A binder for this site must cover the oily side chains on the face of a β-sheet while accommodating the charged ones among them. The target is small ribosomal subunit protein bS6 from a Marinimicrobia bacterium, and the binder is a helical miniprotein of 63 residues. All structures and binding effects here are model predictions, and experiments might show otherwise.

Target sequence: MKYYETLYIVKSEFEDDRLNKIQAEVDTYAKKKGGKIVNSYVWGKRRLAYEVDKERYGTFLLLQYGTDNTFTDEFNDWFELHKSVLAYMTIRLDEMPEVKEIRSSTPTETKADSSVKTDQSEQTADVSL

Starting binder: NEFLREIAMVILAFSAKHGKKAEMEELYMDLRKAKSEEEQKKIVKKFMKSNKAFRKALKEWFQ

The predicted pose of the binder on its target:
């Protein structure tokens, strides 16, 4: 399985609901092409380095995924046609990236949360007391 | 790490304005392979010497 990372910018004029919809659209396309998402999350909103028209801000999103059938050229072509995406960049990763635990942003139930138990991390901190 | 994240954002924004996508992808890959923030800073510093437009963009980003 080969791993890839795609960083992309979405117009910042969108509210959170619209941004989440675009992010889901990107994630769904990757899954449809046989990608297995490792991480998908917002890196942040930043002022672009220059004032060009009304696009002074962009929201940066990170998508990391694995696939047995490389589809990154098709993905890039799809990004080129997407009117809400200002820019994108895809690189190949040497190994599977670490899974980032972000505030359980997916409401879909994952047994990993219930079986992993965050208590182990807290117990380690408690032992230092 | 936050340094990599900030530089990656500059890389992507620079690529969007100036093109040079292959060069910027190579830089990003080098930064992702780096084992420490110190190595990442060295890579960025070396690139800034060879690319004045990127150096200017980086300065504007952090003003």
């Amino acid at each position: 399985m080969k791993y890839y990372e795609t960083l992309y910018i979405v117009k910042s004029e969108f509210e959170d609901d619209r941004l989440n919809k675009i992010q889901a659209e990107v994630d769904t396309y990757a899954k449809k092409k046989g990608g297995k998402i490792v991480n998908s999350y917002v890196w942040g909103k930043r002022r672009l380095a220059y004032e060009v028209d009304k696009e002074r801000y962009g929201t940066f999103l990170l998508l990391q995924y694995g696939t047995d059938n490389t589809f990154t050229d098709e993905f890039n072509d799809w990004f080129e046609l997407h009117k809400s995406v200002l820019a994108y960049m895809t690189i190949r990763l040497d190994e599977m990236p670490e899974v980032k635990e972000i505030r359980s942003s997916t409401p879909t139930e994952t047994k990993a949360d219930s079986s992993v138990k965050t208590d182990q991390s807290e117990q380690t901190a408690d032992v230092s007391l | 790490n936050e340094f990599l994240r900030e530089i990656a954002m500059v890389i992507l924004a620079f690529s969007a304005k100036h093109g040079k996508k292959a060069e910027m992808e190579e830089l990003y890959m080098d930064l992702r392979k780096a084992k420490s923030e110190e190595e990442q800073k060295k890579i960025v510093k070396k690139f800034m010497k060879s690319n004045k437009a990127f150096r200017k963009a980086l300065k504007e980003w952090f003003q």

Each variant is built on and compared with the reference, the best design so far, which is initially the starting binder. Substitutions are always in the binder.

Problem: The p.Leu12Tyr, p.Lys21Tyr, p.Arg32His variant and the reference are predicted to bind about equally. True or false?

Solution: False; the variant is predicted to bind far worse, with no reliable pose. In the reference, Leu12 of helix 1 nestles among the target's Leu7, Ile9, Phe60 and Met89. In helix 2, Lys21 hydrogen-bonds to target Tyr88 and Arg32 pairs with target Glu5. Crowding at position 12 is a plausible cause, but any of the changes could contribute.

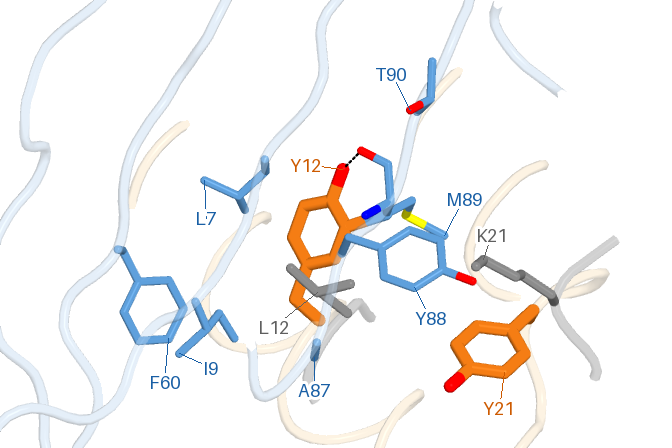
Substitutions p.Leu12Tyr and p.Lys21Tyr near target Leu7, Phe60 and Tyr88, with old side chains gray, new ones orange and target residues blue. Dashes in these pictures mark polar contacts in a single prediction; the text counts only contacts that most of the models share.

Problem: Does the p.Met29Leu variant lose predicted affinity?

Solution: No, it is preserved, and the reference stands. Both side chains are hydrophobic, and both reach from helix 2 to rest on target Ile91.

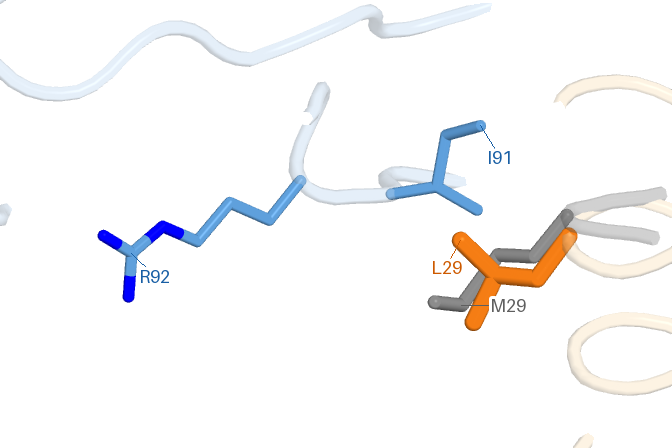
Substitution p.Met29Leu beside target Ile91 and Arg92.

Problem: In the model, does p.Ile11Trp tighten or loosen the complex?

Solution: It loosens the complex greatly, leaving no dependable pose. Ile11, in helix 1, lies against target Met89, where there may be too little room for an indole ring.

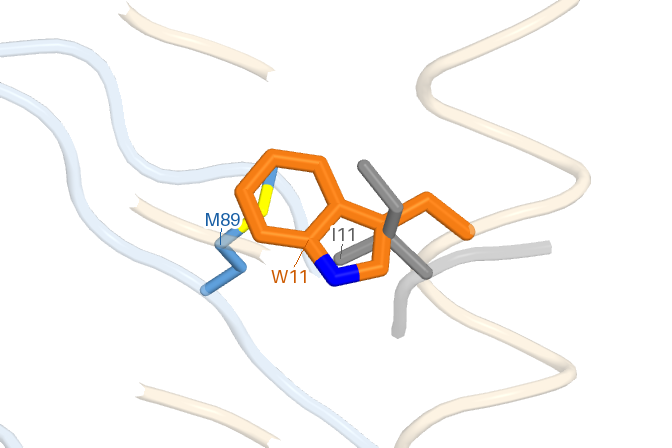
Substitution p.Ile11Trp beside target Met89.

Problem: Would p.Arg32Lys be expected to make binding worse or better?

Solution: Neither, so Arg32 stays. Lysine keeps the positive charge and the salt bridge to target Glu5, which apparently accepts either partner.

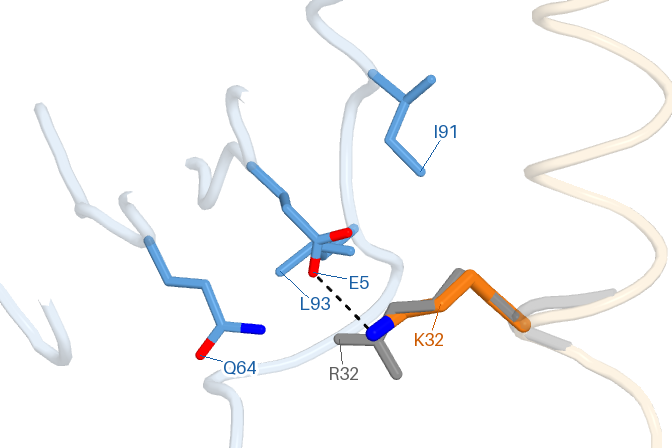
Substitution p.Arg32Lys near target Glu5, Ile91 and Leu93.

Problem: Is the combination of p.Ala16Phe, p.Glu25Asp and p.Tyr28Phe harmful or helpful to predicted binding?

Solution: Very harmful, apparently, and the model cannot place the binder with confidence. In the reference, Ala16 grazes target Ala87, Glu25 leans on target Met89, and Tyr28 covers target Met89 and Ile91 while hydrogen-bonding to target Glu5. Phe28 lacks the hydroxyl for that bond, although the bulkier Phe16 or shorter Asp25 could also be responsible.

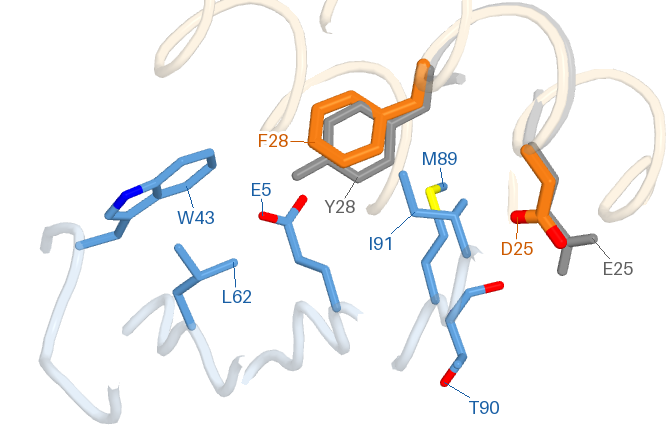
Substitutions p.Tyr28Phe and p.Glu25Asp near target Glu5, Met89 and Ile91.

Problem: Does p.Ile11Gln render the modelled binder less effective?

Solution: No; it is about equally effective, and Ile11 stays. Gln11 only brushes target Met89, and binder Trp61 leaves target Phe60, while helix 1 gains contact with target Ala49 and Tyr50. Alongside the tryptophan result, this suggests that avoiding bulk matters more at position 11 than being hydrophobic.

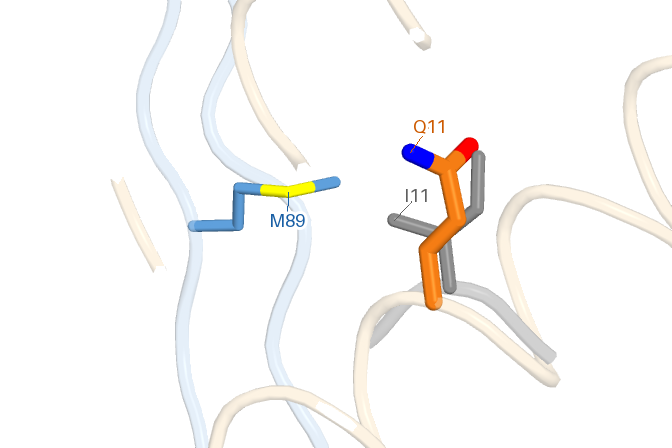
Substitution p.Ile11Gln beside target Met89.

Problem: The p.Ala8Lys, p.Glu25Gln, p.Glu60Asp variant and the reference are predicted to bind about equally. True or false?

Solution: False; the variant is predicted to bind better and becomes the reference. Lys8, in helix 1, keeps alanine's contact with target Trp43 and adds a salt bridge to target Glu5. Neutral Gln25 still touches target Met89, now reaching Ile91 and hydrogen-bonding to the Thr90 backbone. In helix 4, position 60 gives up a faint contact with target Ala49, and elsewhere Lys21 loses its bond to the backbone of target Tyr88. The new polar pairings may outweigh these losses.

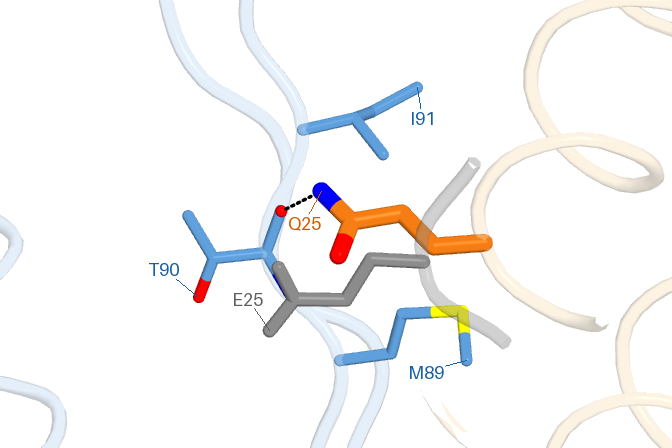
Substitution p.Glu25Gln beside target Met89, Thr90 and Ile91.

Problem: Does the p.Arg5Glu variant lose predicted affinity?

Solution: Yes, and Arg5 stays. Both side chains lie on target Trp43 from helix 1, so the contacts do not explain the loss. An aromatic face may simply suit a cation better than a carboxylate.

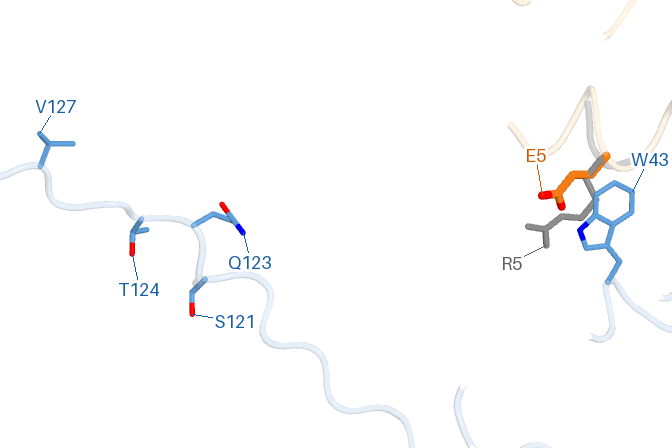
Substitution p.Arg5Glu with target Trp43, Gln123 and Thr124.

Problem: In the model, do p.Glu2Lys, p.Lys8Gln and p.Arg32Tyr together tighten or loosen the complex?

Solution: They tighten it, and all are carried forward. Arg32 in this reference rests only on target Leu93, whereas Tyr32 spans Ile91 and Leu93 and hydrogen-bonds to the Asp94 backbone. Binder Lys33 now pairs with target Asp94, and Tyr28 reaches target Leu7. Gln8 keeps target Trp43 but forfeits the salt bridge, and position 2 has no lasting contact either way. Tyr32 is the likeliest contributor, though it is not tested alone.

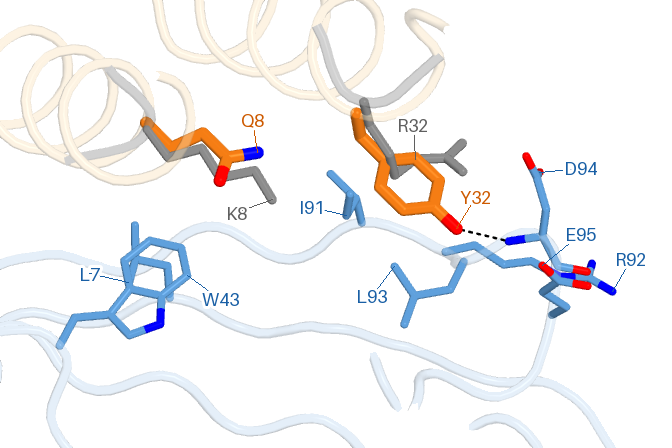
Substitutions p.Arg32Tyr and p.Lys8Gln near target Trp43, Ile91, Leu93 and Asp94.

Problem: Would p.Ser15Phe, p.Lys21Asn and p.Met29Lys together be expected to make binding worse or better?

Solution: Far worse. The shorter Asn21 loses lysine's packing and hydrogen bond with target Tyr88. Lys29 puts a charge beside oily target Ile91 and scarcely touches it, while Phe15, like serine, only skims the sheet. New contacts with target Leu86 and Tyr88 appear, but the Gln25 backbone bond and Lys33 salt bridge vanish, suggesting a weaker hold by helix 2.

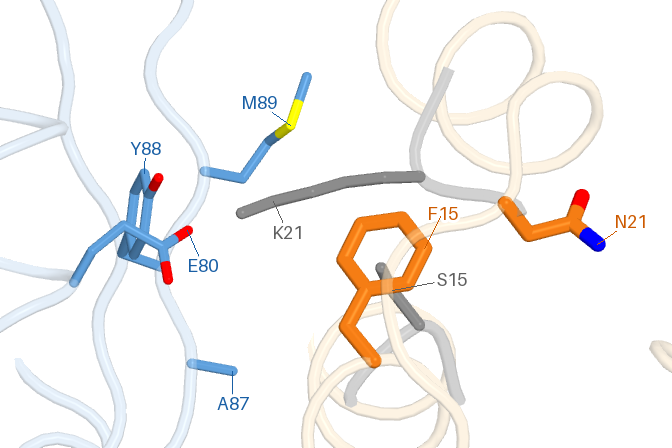
Substitutions p.Lys21Asn and p.Ser15Phe near target Ala87, Tyr88 and Met89.

Problem: Is the combination of p.Arg5His, p.Gln8Phe and p.Tyr32Pro harmful or helpful to predicted binding?

Solution: Very harmful, apparently. His5 and Phe8 still meet target Trp43, but Pro32 loses tyrosine's contacts with target Ile91, Leu93 and Asp94. Proline may also distort helix 2, making it the main suspect.

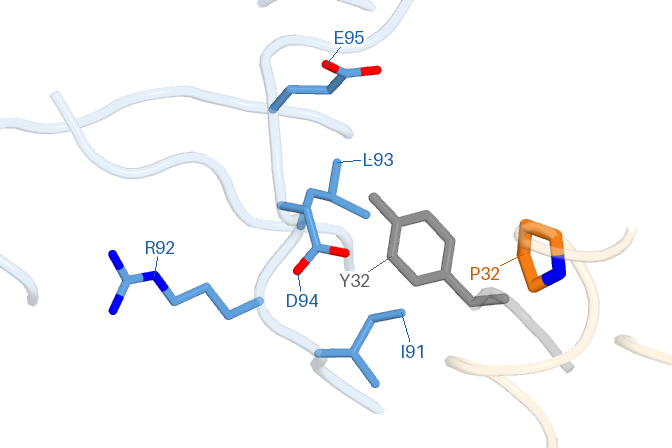
Substitution p.Tyr32Pro near target Ile91, Leu93 and Asp94.

Problem: Do p.Met9Arg, p.Leu12Glu and p.Lys17Arg render the modelled binder less effective?

Solution: Yes, far less, and no trustworthy pose emerges. Met9 normally fits against target Trp43, Arg46 and Phe60, and Leu12 covers the adjoining hydrophobic patch. Burying charges there is probably costly, with Arg9 also facing a like charge. Lys17 only grazes target Ala49 and Glu51, so its conservative replacement seems less important.

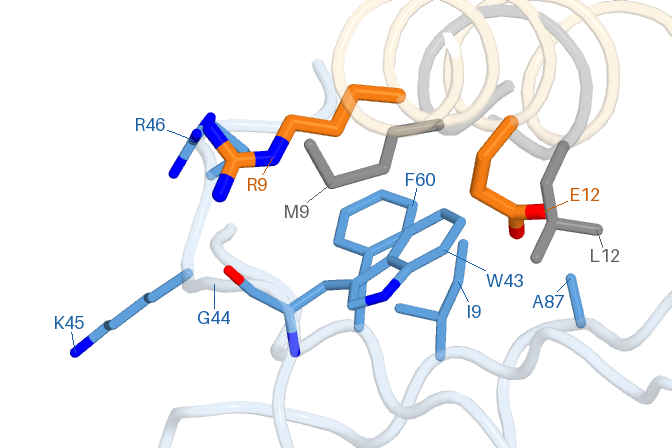
Substitutions p.Leu12Glu and p.Met9Arg, overlaid on the reference pose, near target Ile9, Trp43, Arg46 and Phe60.

Problem: The p.Met9Phe, p.Ile11Thr, p.Leu12Gln variant and the reference are predicted to bind about equally. True or false?

Solution: False; the variant is predicted to bind far worse, with an uncertain pose. Gln12 brings a polar amide to the patch around target Leu7 and Ile9, rigid Phe9 may fit target Trp43 and Phe60 less well than flexible methionine, and Thr11 offers target Met89 less oily surface. Their effects cannot be separated.

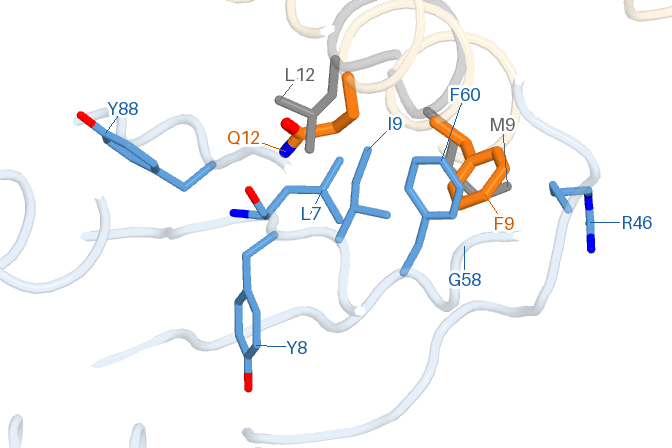
Substitutions p.Leu12Gln and p.Met9Phe, overlaid on the reference pose, near target Leu7, Ile9, Arg46 and Phe60.

Problem: On the current reference, does p.Met29Leu lose predicted affinity?

Solution: Yes, so Met29 stays. Leu29 still meets target Ile91, but binder Leu12 loses target Tyr8 and Ala87, and Lys21 no longer lies on target Tyr88, while helix 1 gains target Ala49 and Tyr50. The same substitution was neutral earlier, so its effect seems to depend on the surrounding design.

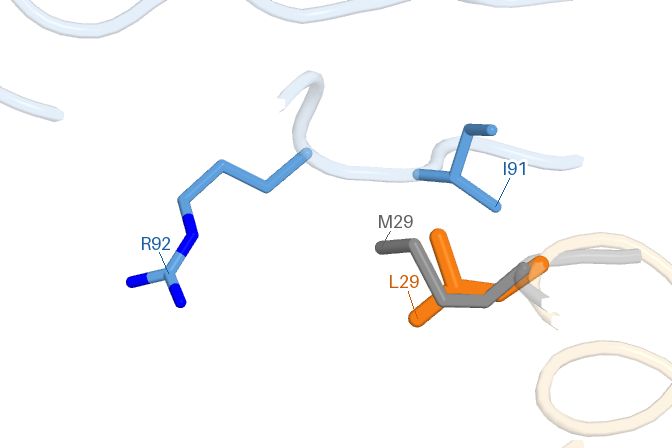
Substitution p.Met29Leu beside target Ile91 and Arg92.

Problem: In the model, does p.Gln8Lys tighten or loosen the complex?

Solution: It tightens the complex, and this variant becomes the reference. Lysine keeps glutamine's contact with target Trp43 and restores the salt bridge to target Glu5. This lone substitution isolates the benefit of Lys8, whose hydrocarbon stem and charged tip appear to suit those two neighbours. The earlier variant with Gln8 probably improved despite it.

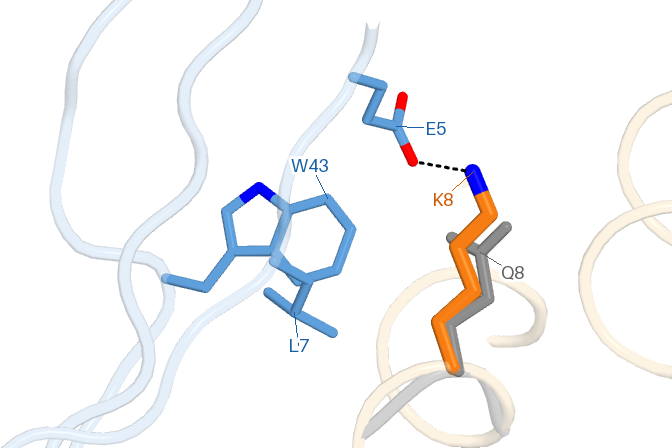
Substitution p.Gln8Lys, with the earlier binder overlaid on the variant's pose, near target Glu5, Leu7 and Trp43.

Problem: Would p.Lys2Ile, p.Lys8Glu and p.Ser15Val together be expected to make binding worse or better?

Solution: Far worse. Glu8 still touches target Trp43 but faces target Glu5 with a like charge, which probably turns attraction into repulsion. Binder Tyr28 stops packing against that glutamate, and Lys33 loses its salt bridge. Position 2 remains out of contact, and Val15, like serine, just brushes target Met89.

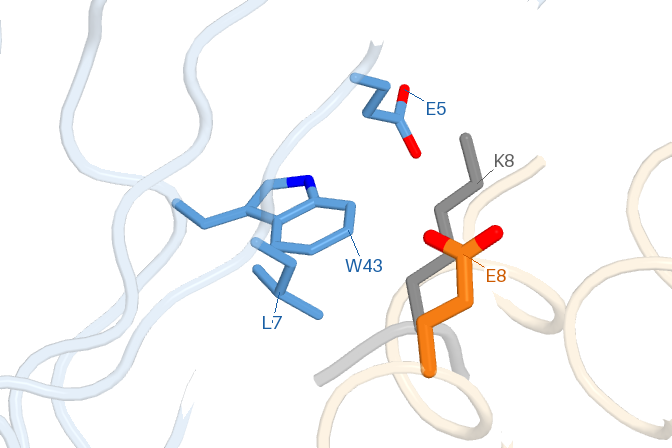
Substitution p.Lys8Glu near target Glu5, Leu7 and Trp43.

Problem: Is the combination of p.Arg5Thr, p.Leu12Tyr and p.Gln63Thr harmful or helpful to predicted binding?

Solution: Very harmful, apparently, with no convincing pose. Threonine offers target Trp43 less reach than Arg5, while terminal Gln63 has no steady contact to lose. Both variants with Tyr12 fare this way, consistent with too little space among target Leu7, Ile9 and Phe60.

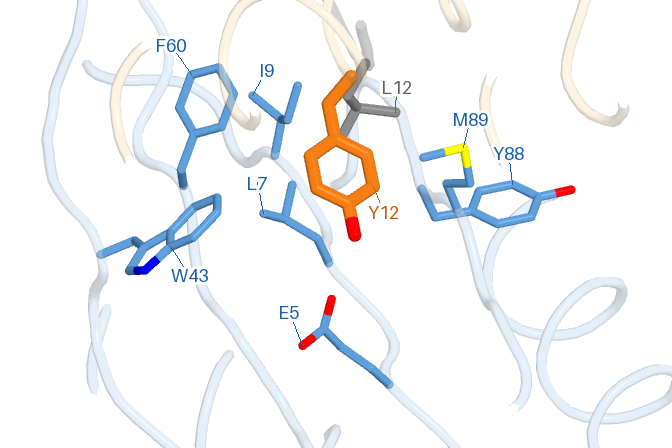
Substitution p.Leu12Tyr near target Leu7, Ile9, Phe60 and Met89.

Problem: Do p.Glu6Tyr, p.Lys8Met and p.Tyr32Glu render the modelled binder less effective?

Solution: Yes, far less. Tyr6, in helix 1, trades a salt bridge with target Arg46 for a hydrogen bond and packing. Met8 keeps target Trp43 but cannot pair with target Glu5. Glu32 still touches target Ile91 and Leu93, yet loses the Asp94 backbone bond and brings a like charge near Glu5. The binder shifts and gains contacts with target Leu48, Ala49 and Tyr50, which seemingly cannot offset the poorer charge matching.

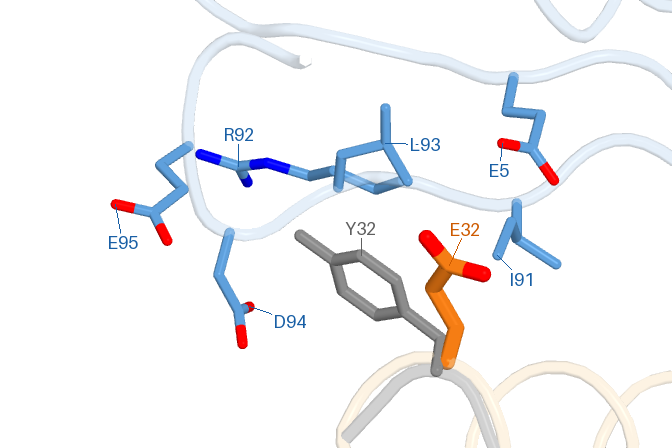
Substitution p.Tyr32Glu near target Glu5, Ile91, Leu93 and Asp94.

Problem: The p.Lys8Ile, p.Tyr28Val, p.Lys41Arg variant and the reference are predicted to bind about equally. True or false?

Solution: False; the variant is predicted to bind far worse. Ile8 keeps target Trp43 and Val28 keeps target Met89 and Ile91, but neither can bond to target Glu5, and Val28 falls short of target Leu7. Position 41, in helix 3, stays out of contact. The pose shifts, gaining target Ala49 and Tyr50 while Tyr32 and Lys33 lose their bonds to target Asp94. Leaving Glu5 without these partners is a likely cause.

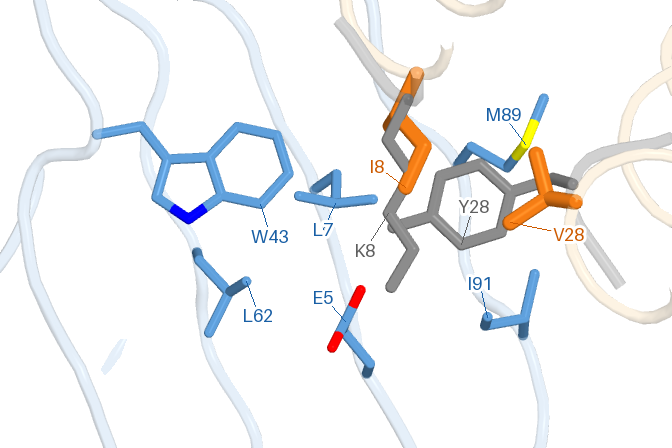
Substitutions p.Tyr28Val and p.Lys8Ile near target Glu5, Leu7, Trp43 and Ile91.

The best design overall is the reference reached with p.Gln8Lys. It differs from the start by p.Glu2Lys, p.Ala8Lys, p.Glu25Gln, p.Arg32Tyr and p.Glu60Asp, and it is predicted to bind far better, with a confidently modelled interface.

Final binder: NKFLREIKMVILAFSAKHGKKAEMQELYMDLYKAKSEEEQKKIVKKFMKSNKAFRKALKDWFQ

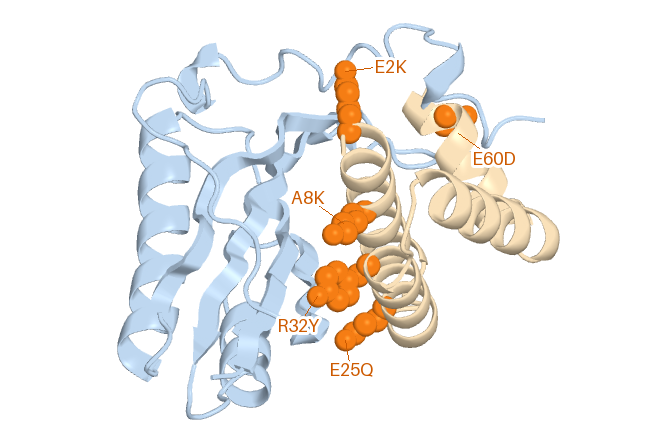
The final complex, with the target pale blue, the binder pale orange and side chains that differ from the start as orange spheres.

On helix 1, the predictions favor hydrophobic side chains of moderate size, with Leu12 over target Leu7, Ile9 and Phe60, and Met9 against target Trp43 and Phe60. Around them, they favor Arg5 on target Trp43, Glu6 paired with target Arg46 and, most directly supported, Lys8 paired with target Glu5. On helix 2, they favor side chains that both pack and hydrogen-bond: Lys21 at target Tyr88, Gln25 at Met89 and Thr90, Tyr28 at Glu5 and Ile91, and Tyr32 at Leu93 and Asp94. Binder Met29 adds packing on Ile91, and Lys33 a salt bridge to Asp94.

The predictions disfavor tryptophan at binder position 11 and glutamate at 5. With less certainty, since these changes come in combinations, they also disfavor aromatic or polar replacements at 9 and 12, acids near target Glu5, proline at 32 and removal of the Tyr28 hydroxyl.